# Mutating a minibinder against a hemerythrin-like protein

The target is a hemerythrin-like domain-containing protein from Bacteroidota.

Target sequence: MFTWNEKYSVGFDEIDTQHKKFLILTDEVRDLIGKGEHENTVLNKVNELFNYAKWHFDTENIYMKKCRYEYVEEHSNEHKKIIEKIQVLRNDLGKFDADFGTELMLLVKDWFLNHLLTTDRKLYNCIKERNMEDEIIFDK

Starting binder: GREEIIEEIREAVRNRDRARYERAVDELERRLAIASLEDPELERRYLAALESLGHDPDPEVGFAGRRLYFRALARIGRRRQ

Modelled complex:
Amino acid sequence: MFTWNEKYSVGFDEIDTQHKKFLILTDEVRDLIGKGEHENTVLNKVNELFNYAKWHFDTENIYMKKCRYEYVEEHSNEHKKIIEKIQVLRNDLGKFDADFGTELMLLVKDWFLNHLLTTDRKLYNCIKERNMEDEIIFDK
Amino acid sequence: GREEIIEEIREAVRNRDRARYERAVDELERRLAIASLEDPELERRYLAALESLGHDPDPEVGFAGRRLYFRALARIGRRRQ
């Protein structure tokens, strides 16, 4: 079970809330798999996680574009890796046992937490240093 | 109403009108704060409208909508602690 620690905060309430929801969804998928829930129930939650992850990463893509962030490729590569792991579960759910599925979701969670502490922190620190926080919608 | 304020936000973003945006957001947040205290059904309808705005096909409108939606969720979560 995930308990939010303030060390994961990037200083933006709306982004921290998005991060918390991603982590909650990973735990929900892992819990459903570990309880042996029906494949369709698990798949519905995995699709929810997958679509949410894409929505969240699209938000970060927009931040990176608006601040002309230098490390877009490195950041995007981490997003791709996380998405690919979720996609493995989404595509092949019936082909592996519950232990593999729960370990895969733990890996996704750990990669995402590391992403928050390292790669996201750099991005959001850059936005703060450039005073773009309130200008981000109308930056043109 | 709710629909009018959401449309004001959408149009302000589309037209790059900061002052219009700020006024509409201030009014939205005021109404949402009252709804959160007094009218759970209205709170849900505002949140649904903001979530929908966060999926707007115009990338700038969608981005603004997501910020507003998740800010609203963060504020509600703090009150319920």
């Amino acid at each position: 079970m995930f308990t939010w620690n303030e060390k994961y905060s990037v200083g933006f309430d709306e982004i921290d809330t998005q991060h918390k929801k991603f982590l909650i969804l990973t735990d929900e998928v892992r819990d459903l798999i570990g309880k042996g829930e029906h494949e369709n129930t698990v798949l519905n939650k995995v699709n929810e996680l997958f679509n949410y992850a894409k929505w969240h990463f699209d938000t970060e893509n927009i931040y990176m574009k608006k601040c002309r962030y230098e490390y877009v490729e490195e950041h995007s590569n981490e997003h791709k890796k996380i998405i690919e792991k979720i996609q493995v579960l989404r595509n092949d759910l019936g082909k592996f046992d519950a232990d593999f599925g729960t370990e895969l979701m733990l890996l996704v969670k750990d990669w995402f937490l590391n992403h928050l502490l390292t790669t996201d922190r750099k991005l959001y620190n850059c936005i703060k240093e450039r005073n773009m926080e309130d200008e981000i919608i109308f930056d043109k | 109403g709710r629909e009018e304020i959401i449309e004001e936000i959408r149009e302000a973003v589309r037209n790059r009108d900061r002052a219009r945006y700020e006024r509409a957001v201030d009014e939205l947040e005021r109404r949402l704060a009252i709804a959160s205290l007094e009218d759970p059904e209205l709170e849900r309808r505002y949140l649904a409208a903001l979530e929908s705005l966060g999926h707007d096909p115009d990338p700038e409108v969608g981005f603004a909508g997501r910020r507003l939606y998740f800010r609203a969720l963060a504020r509600i979560g703090r009150r319920r602690q």

All structures and outcomes here are computed predictions, untested by experiment.

## 1. F63W

The starting binder is the current lead. Its F63, on helix 4, nestles against target T59, I62, Y63, K66, I136 and I137. What does F63W do?

Prediction: Predicted affinity falls sharply, and no reliable binding pose emerges. Tryptophan is probably too bulky for this site. The mutation is dropped, as is any that fails to improve on the current lead.

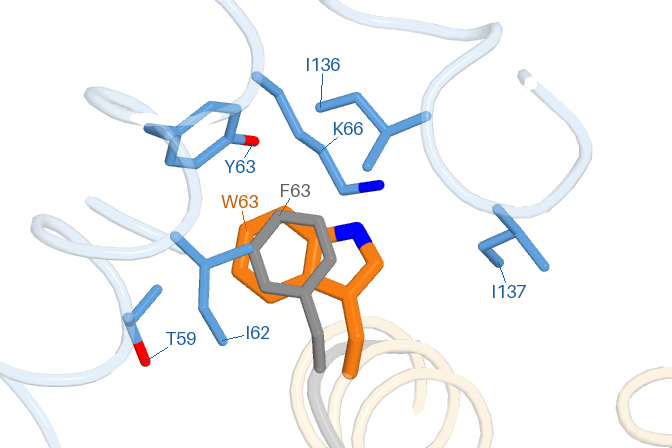
F63W beside target T59, I62, Y63, K66, I136 and I137, with the old side chain gray, the new one orange and target residues blue. Each close-up shows one of several predicted models, with close polar atoms joined by dashes; some don't hold up in repeat predictions, and the text doesn't count them.

## 2. A64K/R67E/R78V

Binder A64 touches target I137. Binder R67 pairs with target E14, hydrogen-bonds to Y63 and touches I136 and I137, while binder R78 pairs with target D13. How does A64K/R67E/R78V fare?

Prediction: Modelled affinity falls steeply, leaving the pose uncertain. Lost salt bridges and a lysine against a hydrophobic patch could each contribute.

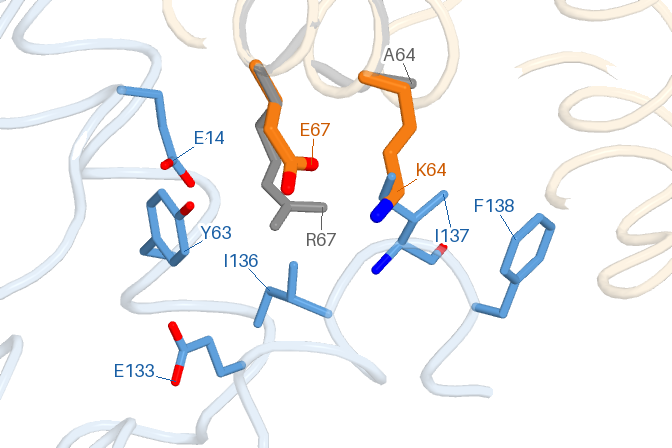
R67E/A64K overlaid on the lead's pose, near target E14, Y63, I136 and I137.

## 3. F63W/Y69L/R78V

Binder F63 sits among target I62, Y63 and their neighbours, binder Y69 grazes target W55, and binder R78 pairs with target D13. What follows from F63W/Y69L/R78V?

Prediction: There is a large fall in predicted affinity, with no dependable pose. F63W does this alone, so the other mutations cannot be judged.

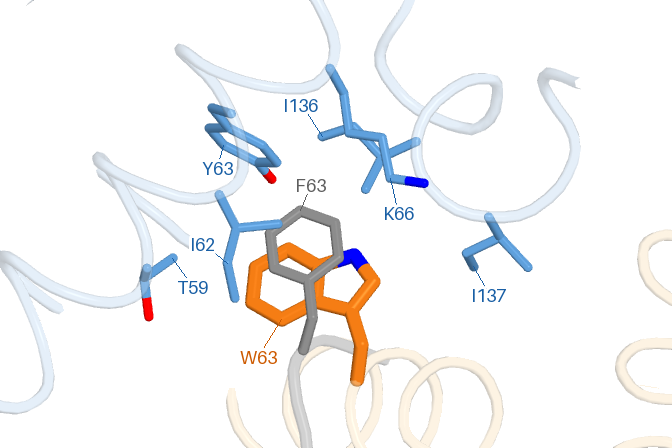
F63W among target T59, I62, Y63, K66, I136 and I137.

## 4. E3A/R66E/F70I

Binder E3 has no lasting contact, binder R66 engages target W55, D58 and T59, and binder F70 lies against target E14, T17, Q18, Y52 and W55. What does E3A/R66E/F70I do?

Prediction: Computed affinity falls far, and the binder's placement is unclear. Charge reversal and loss of the aromatic ring are both plausible causes.

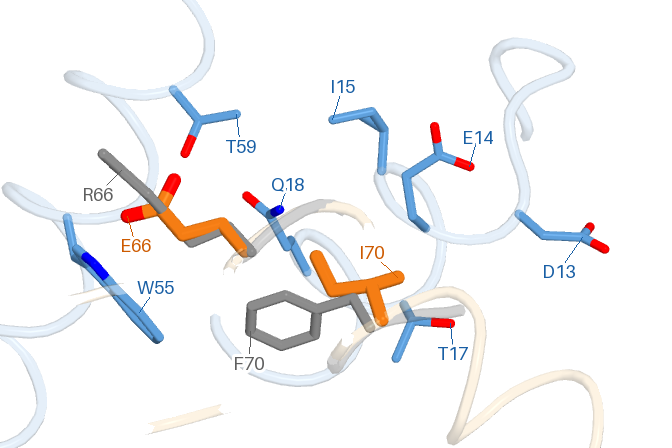
F70I/R66E superimposed on the lead's pose, near target E14, T17, Q18, W55 and T59.

## 5. L73I

Binder L73 rests on target T17. How does L73I compare?

Prediction: Predicted affinity holds about level, and the current lead stays. Isoleucine also rests on target T17, suggesting that either aliphatic shape serves.

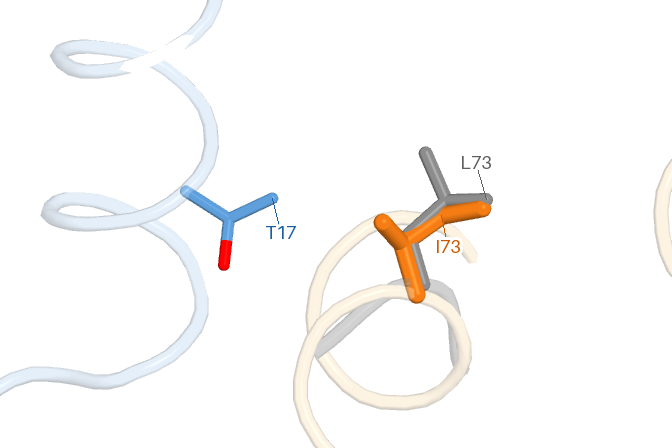
L73I beside target T17.

## 6. R18F

Binder R18, on helix 2, forms a salt bridge with target E135 and leans on F138. What happens with R18F?

Prediction: Expected affinity falls heavily, and no convincing complex forms. A ring might suit target F138, but it cannot complement E135's negative charge, which may matter more.

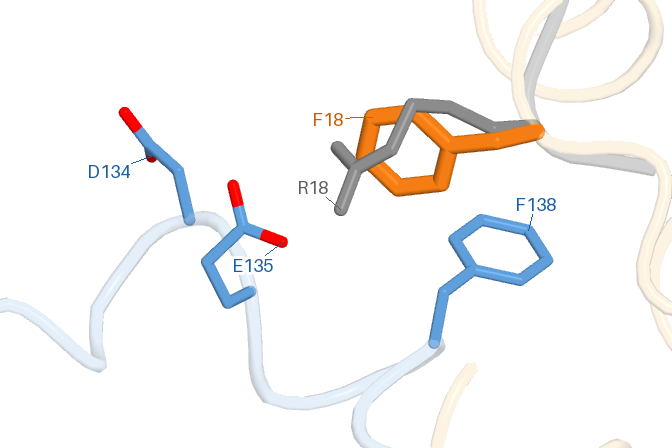
R18F overlaid on the lead's pose, near target D134, E135 and F138.

## 7. P59A

Binder P59, on helix 4, only brushes target I62. What does P59A change?

Prediction: Modelled affinity is essentially unchanged, so proline stays. Alanine makes the same glancing contact, which probably contributes little.

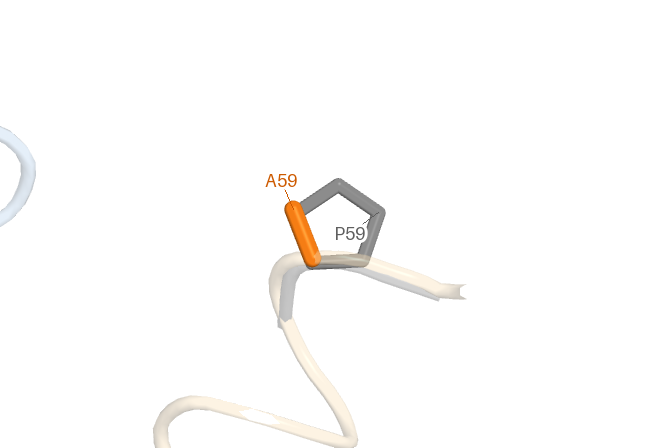
P59A, with no target residue near enough to draw.

## 8. G54M/F63Y/R66P

The backbone of binder G54 hydrogen-bonds to target W55. Binder F63 covers the patch around target I62, and binder R66 engages target W55, D58 and T59. How does G54M/F63Y/R66P fare?

Prediction: Predicted affinity falls sharply, without a trustworthy pose. Proline may disrupt helix 4 while removing arginine's contacts, though no mutation is isolated here.

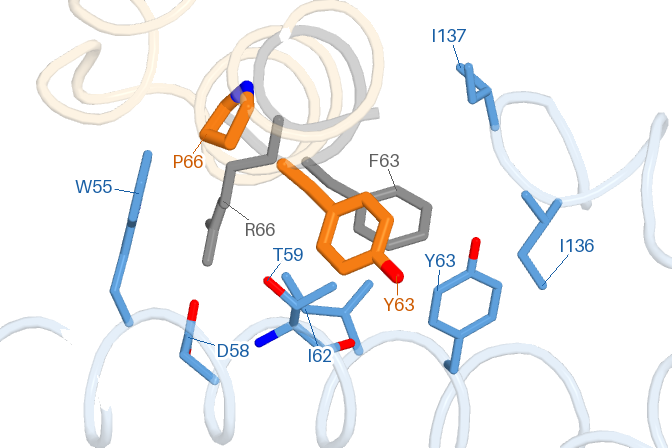
F63Y/R66P placed on the lead's pose, near target W55, D58, T59, I62 and Y63.

## 9. A12V/E51R/R71L

Binder A12 and E51 graze target F138 and W55, respectively, and binder R71 lies against target E14. What does A12V/E51R/R71L do?

Prediction: Computed affinity falls steeply, and the pose is unresolved. Leucine may suit the target's acidic E14 poorly, but these modest contacts do not clearly explain the loss.

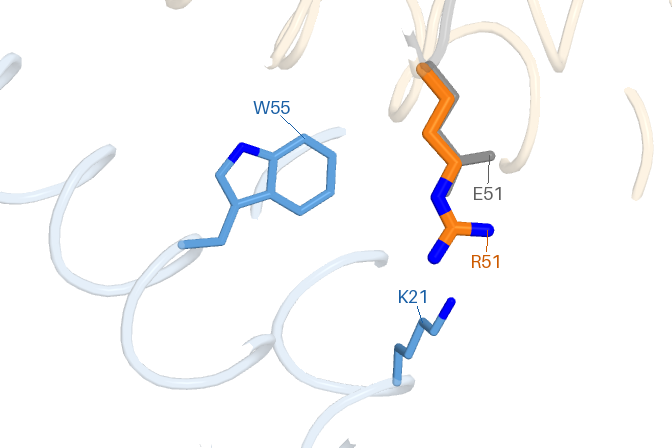
E51R overlaid on the lead's pose, near target K21 and W55.

## 10. R66E

Binder R66 lies along target W55, hydrogen-bonds to its backbone and to T59, and forms a salt bridge with D58. What does R66E do alone?

Prediction: It brings a large fall in predicted affinity, with no reliable pose. Glutamate probably repels target D58 and cannot donate arginine's hydrogen bonds. This mutation could account for design 4 by itself.

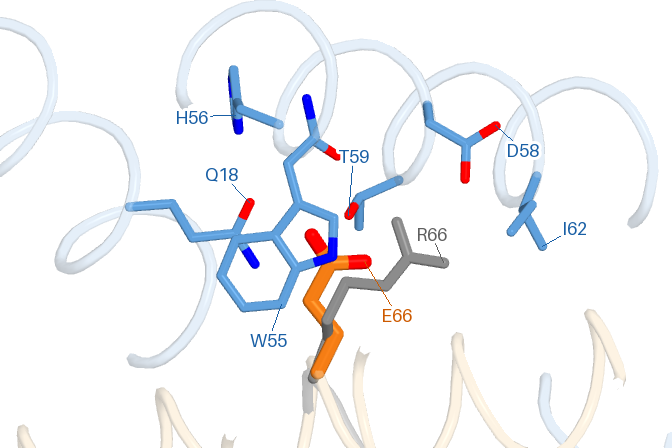
R66E superimposed on the lead's pose, near target W55, D58 and T59.

## 11. R18L/F63N/R66Q

Binder R18 and R66 pair with target E135 and D58, respectively, and binder F63 covers the patch around target I62. How does R18L/F63N/R66Q compare?

Prediction: Expected affinity falls far, and no clear pose remains. Removing positive charges and aromatic packing together likely costs too much, although their shares are unknown.

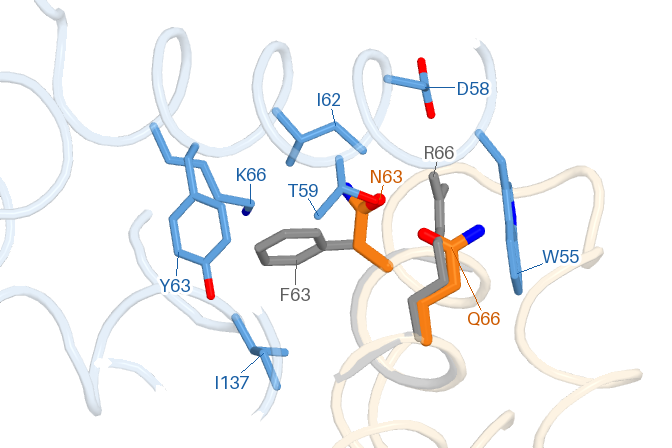
F63N/R66Q placed on the lead's pose, near target W55, D58, I62, Y63 and I137.

## 12. E51Q/Y69K/R71K

Binder E51 and Y69 both skim target W55, while binder R71 rests on target E14. What follows from E51Q/Y69K/R71K?

Prediction: Modelled affinity falls heavily, leaving the placement uncertain. The old contacts offer no clear explanation, and no single mutation can be blamed.

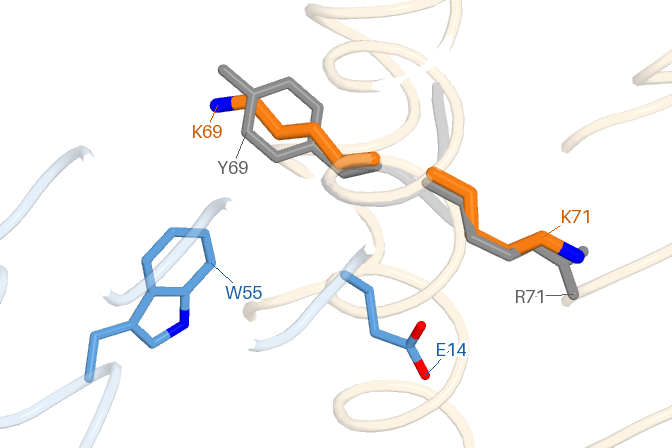
R71K/Y69K overlaid on the lead's pose, near target E14 and W55.

## 13. V13A

Binder V13, on helix 1, lightly touches target I137 and F138. What does V13A do?

Prediction: Predicted affinity falls. Alanine grazes only target F138. Binder R16 loses its hydrogen bond to the backbone of target I137, and binder A64 and R67 lose their packing against target I137 and I136, respectively. Valine may brace these neighbouring contacts.

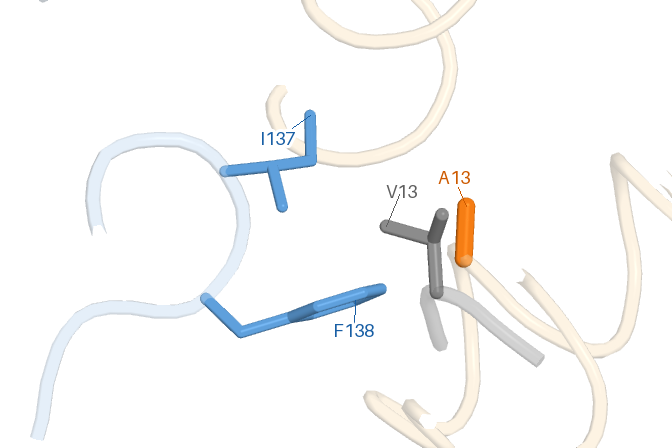
V13A beside target I137 and F138.

## 14. E60D

Binder E60 forms a salt bridge with target K66. How does E60D fare?

Prediction: Computed affinity falls. Aspartate, probably too short for that bridge, merely brushes target I137. Binder V13 gains packing on target I137, and binder R67 gains a bridge to target D134 but loses its hydrogen bond to Y63. Binder R16 and F63 lose packing on target F138 and K66, respectively.

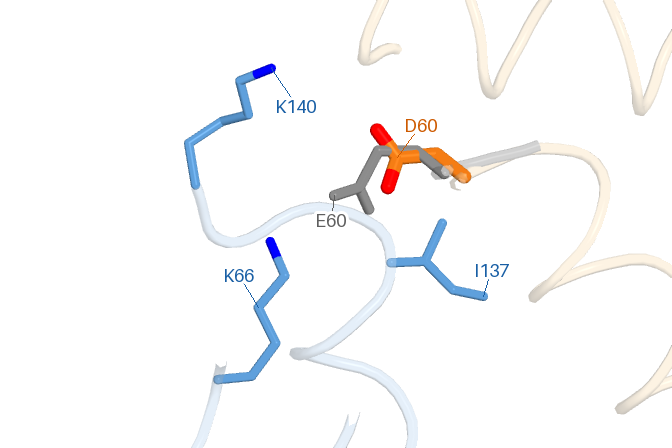
E60D near target K66, I137 and K140.

## 15. R18V

Binder R18 pairs with target E135 and touches F138. What happens with R18V?

Prediction: The fall in predicted affinity is large. Valine still touches target F138, but the salt bridge disappears, as do hydrogen bonds from binder R16 and R66 to the target backbone. As with R18F, hydrophobic contact seems a poor substitute for charge.

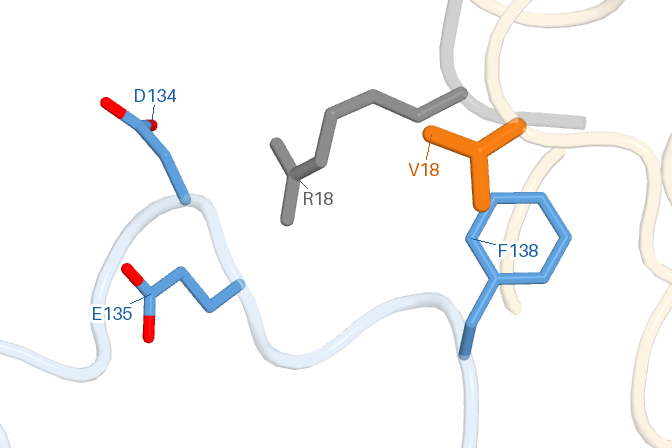
R18V near target D134, E135 and F138.

## 16. R16N/E22R/R71N

Binder loop residue R16 hydrogen-bonds to the backbone of target I137, touches F138 and sits near the like-charged K66. Binder E22 has no lasting contact, and binder R71 rests on target E14. What does R16N/E22R/R71N do?

Prediction: Predicted affinity rises, making this the current lead. Binder N16 only grazes target F138, and binder R22 has no steady partner. Binder N71 still touches target E14 and adds a hydrogen bond to its backbone, while binder R67 gains packing there. Less repulsion from target K66 and a closer fit at E14 may both help, but the effects are not separated.

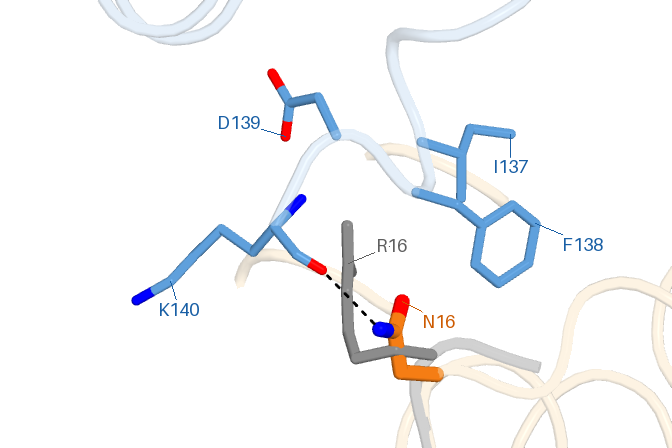
R16N near target I137, F138, D139 and K140.

## 17. R78Y

Binder R78 forms a salt bridge with target D13. How does R78Y compare with the current lead?

Prediction: Expected affinity falls sharply, with no dependable pose. Neutral tyrosine cannot make the bridge, which probably secures this end of helix 4.

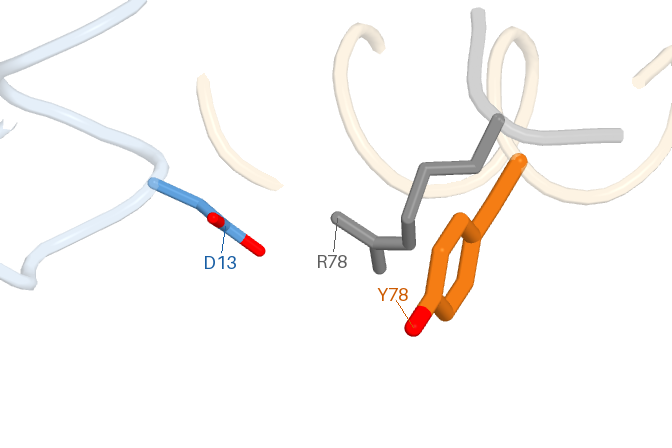
R78Y superimposed on the lead's pose, beside target D13.

## 18. V25A

Binder V25, on helix 2, makes no persistent target contact. What follows from V25A?

Prediction: Modelled affinity rises, and this design becomes the current lead. Alanine likewise has no steady contact, but binder Y69 settles onto target W55 and binder F63 loses packing on target T59. The effect is presumably indirect, perhaps a shift between the binder's helices.

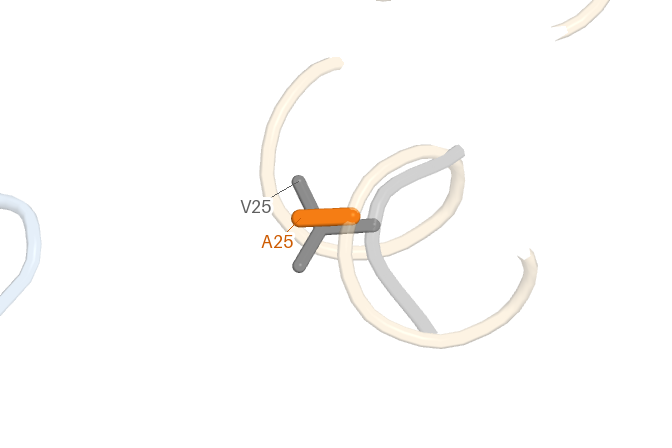
V25A, with no target residue close enough to show.

## 19. R18A/P59V/F70W

Binder R18 now lies against target E135 and F138, binder P59 brushes target I62, and binder F70 contacts target E14, T17, Q18, Y52 and W55. How does R18A/P59V/F70W fare?

Prediction: Predicted affinity falls steeply, and the pose is uncertain. Losing R18 is a likely cause, given designs 6 and 15, and tryptophan may also crowd its site.

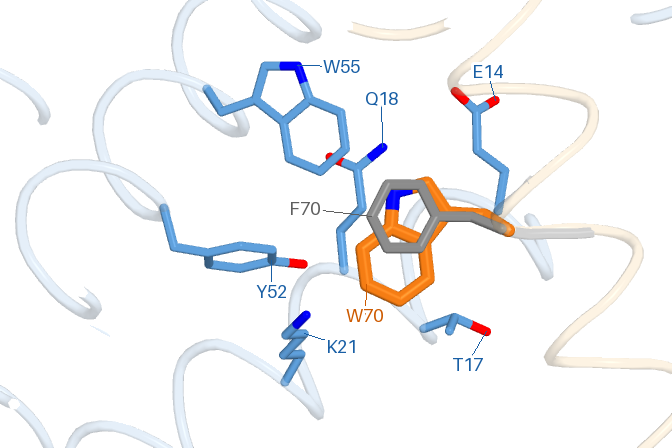
F70W overlaid on the lead's pose, near target E14, T17, Q18, Y52 and W55.

## What this target wants from a binder

Design 18, carrying R16N/E22R/V25A/R71N, is the best overall, with a confidently modelled interface and predicted affinity far above the start.

Its sequence: GREEIIEEIREAVRNNDRARYRRAADELERRLAIASLEDPELERRYLAALESLGHDPDPEVGFAGRRLYFNALARIGRRRQ

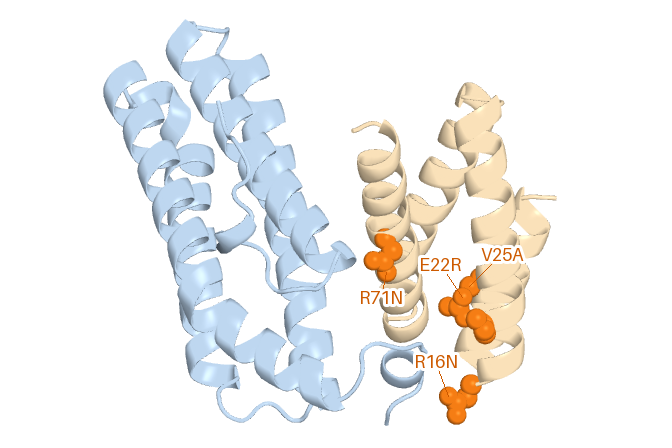
The final complex, with the target pale blue, the binder pale orange and side chains that differ from the start as orange spheres.

The predictions favor an interface carried by helix 4, with phenylalanines at binder position 63, against target I62, Y63, I136 and I137, and at position 70, against target Y52 and W55. Around them, they favor long, complementary charges: binder R66, R67, R78 and E60 facing target D58, E14, D13 and K66, respectively. The case for binder F70 and R67 rests only on contacts and combined mutations.

Beside target residues 134 to 138, the models favor binder V13 and R18, with binder Y21 adding packing and binder R22 reaching target D134 in the final complex. They also favor a small alanine at binder position 25 and R16N/E22R/R71N as a set. Binder positions 59 and 73 tolerate the modest swaps tried alone.

On the binder, the predictions disfavor enlarging F63 to tryptophan, reversing R66's charge, replacing R18 or R78 with uncharged side chains, and shortening E60 or V13.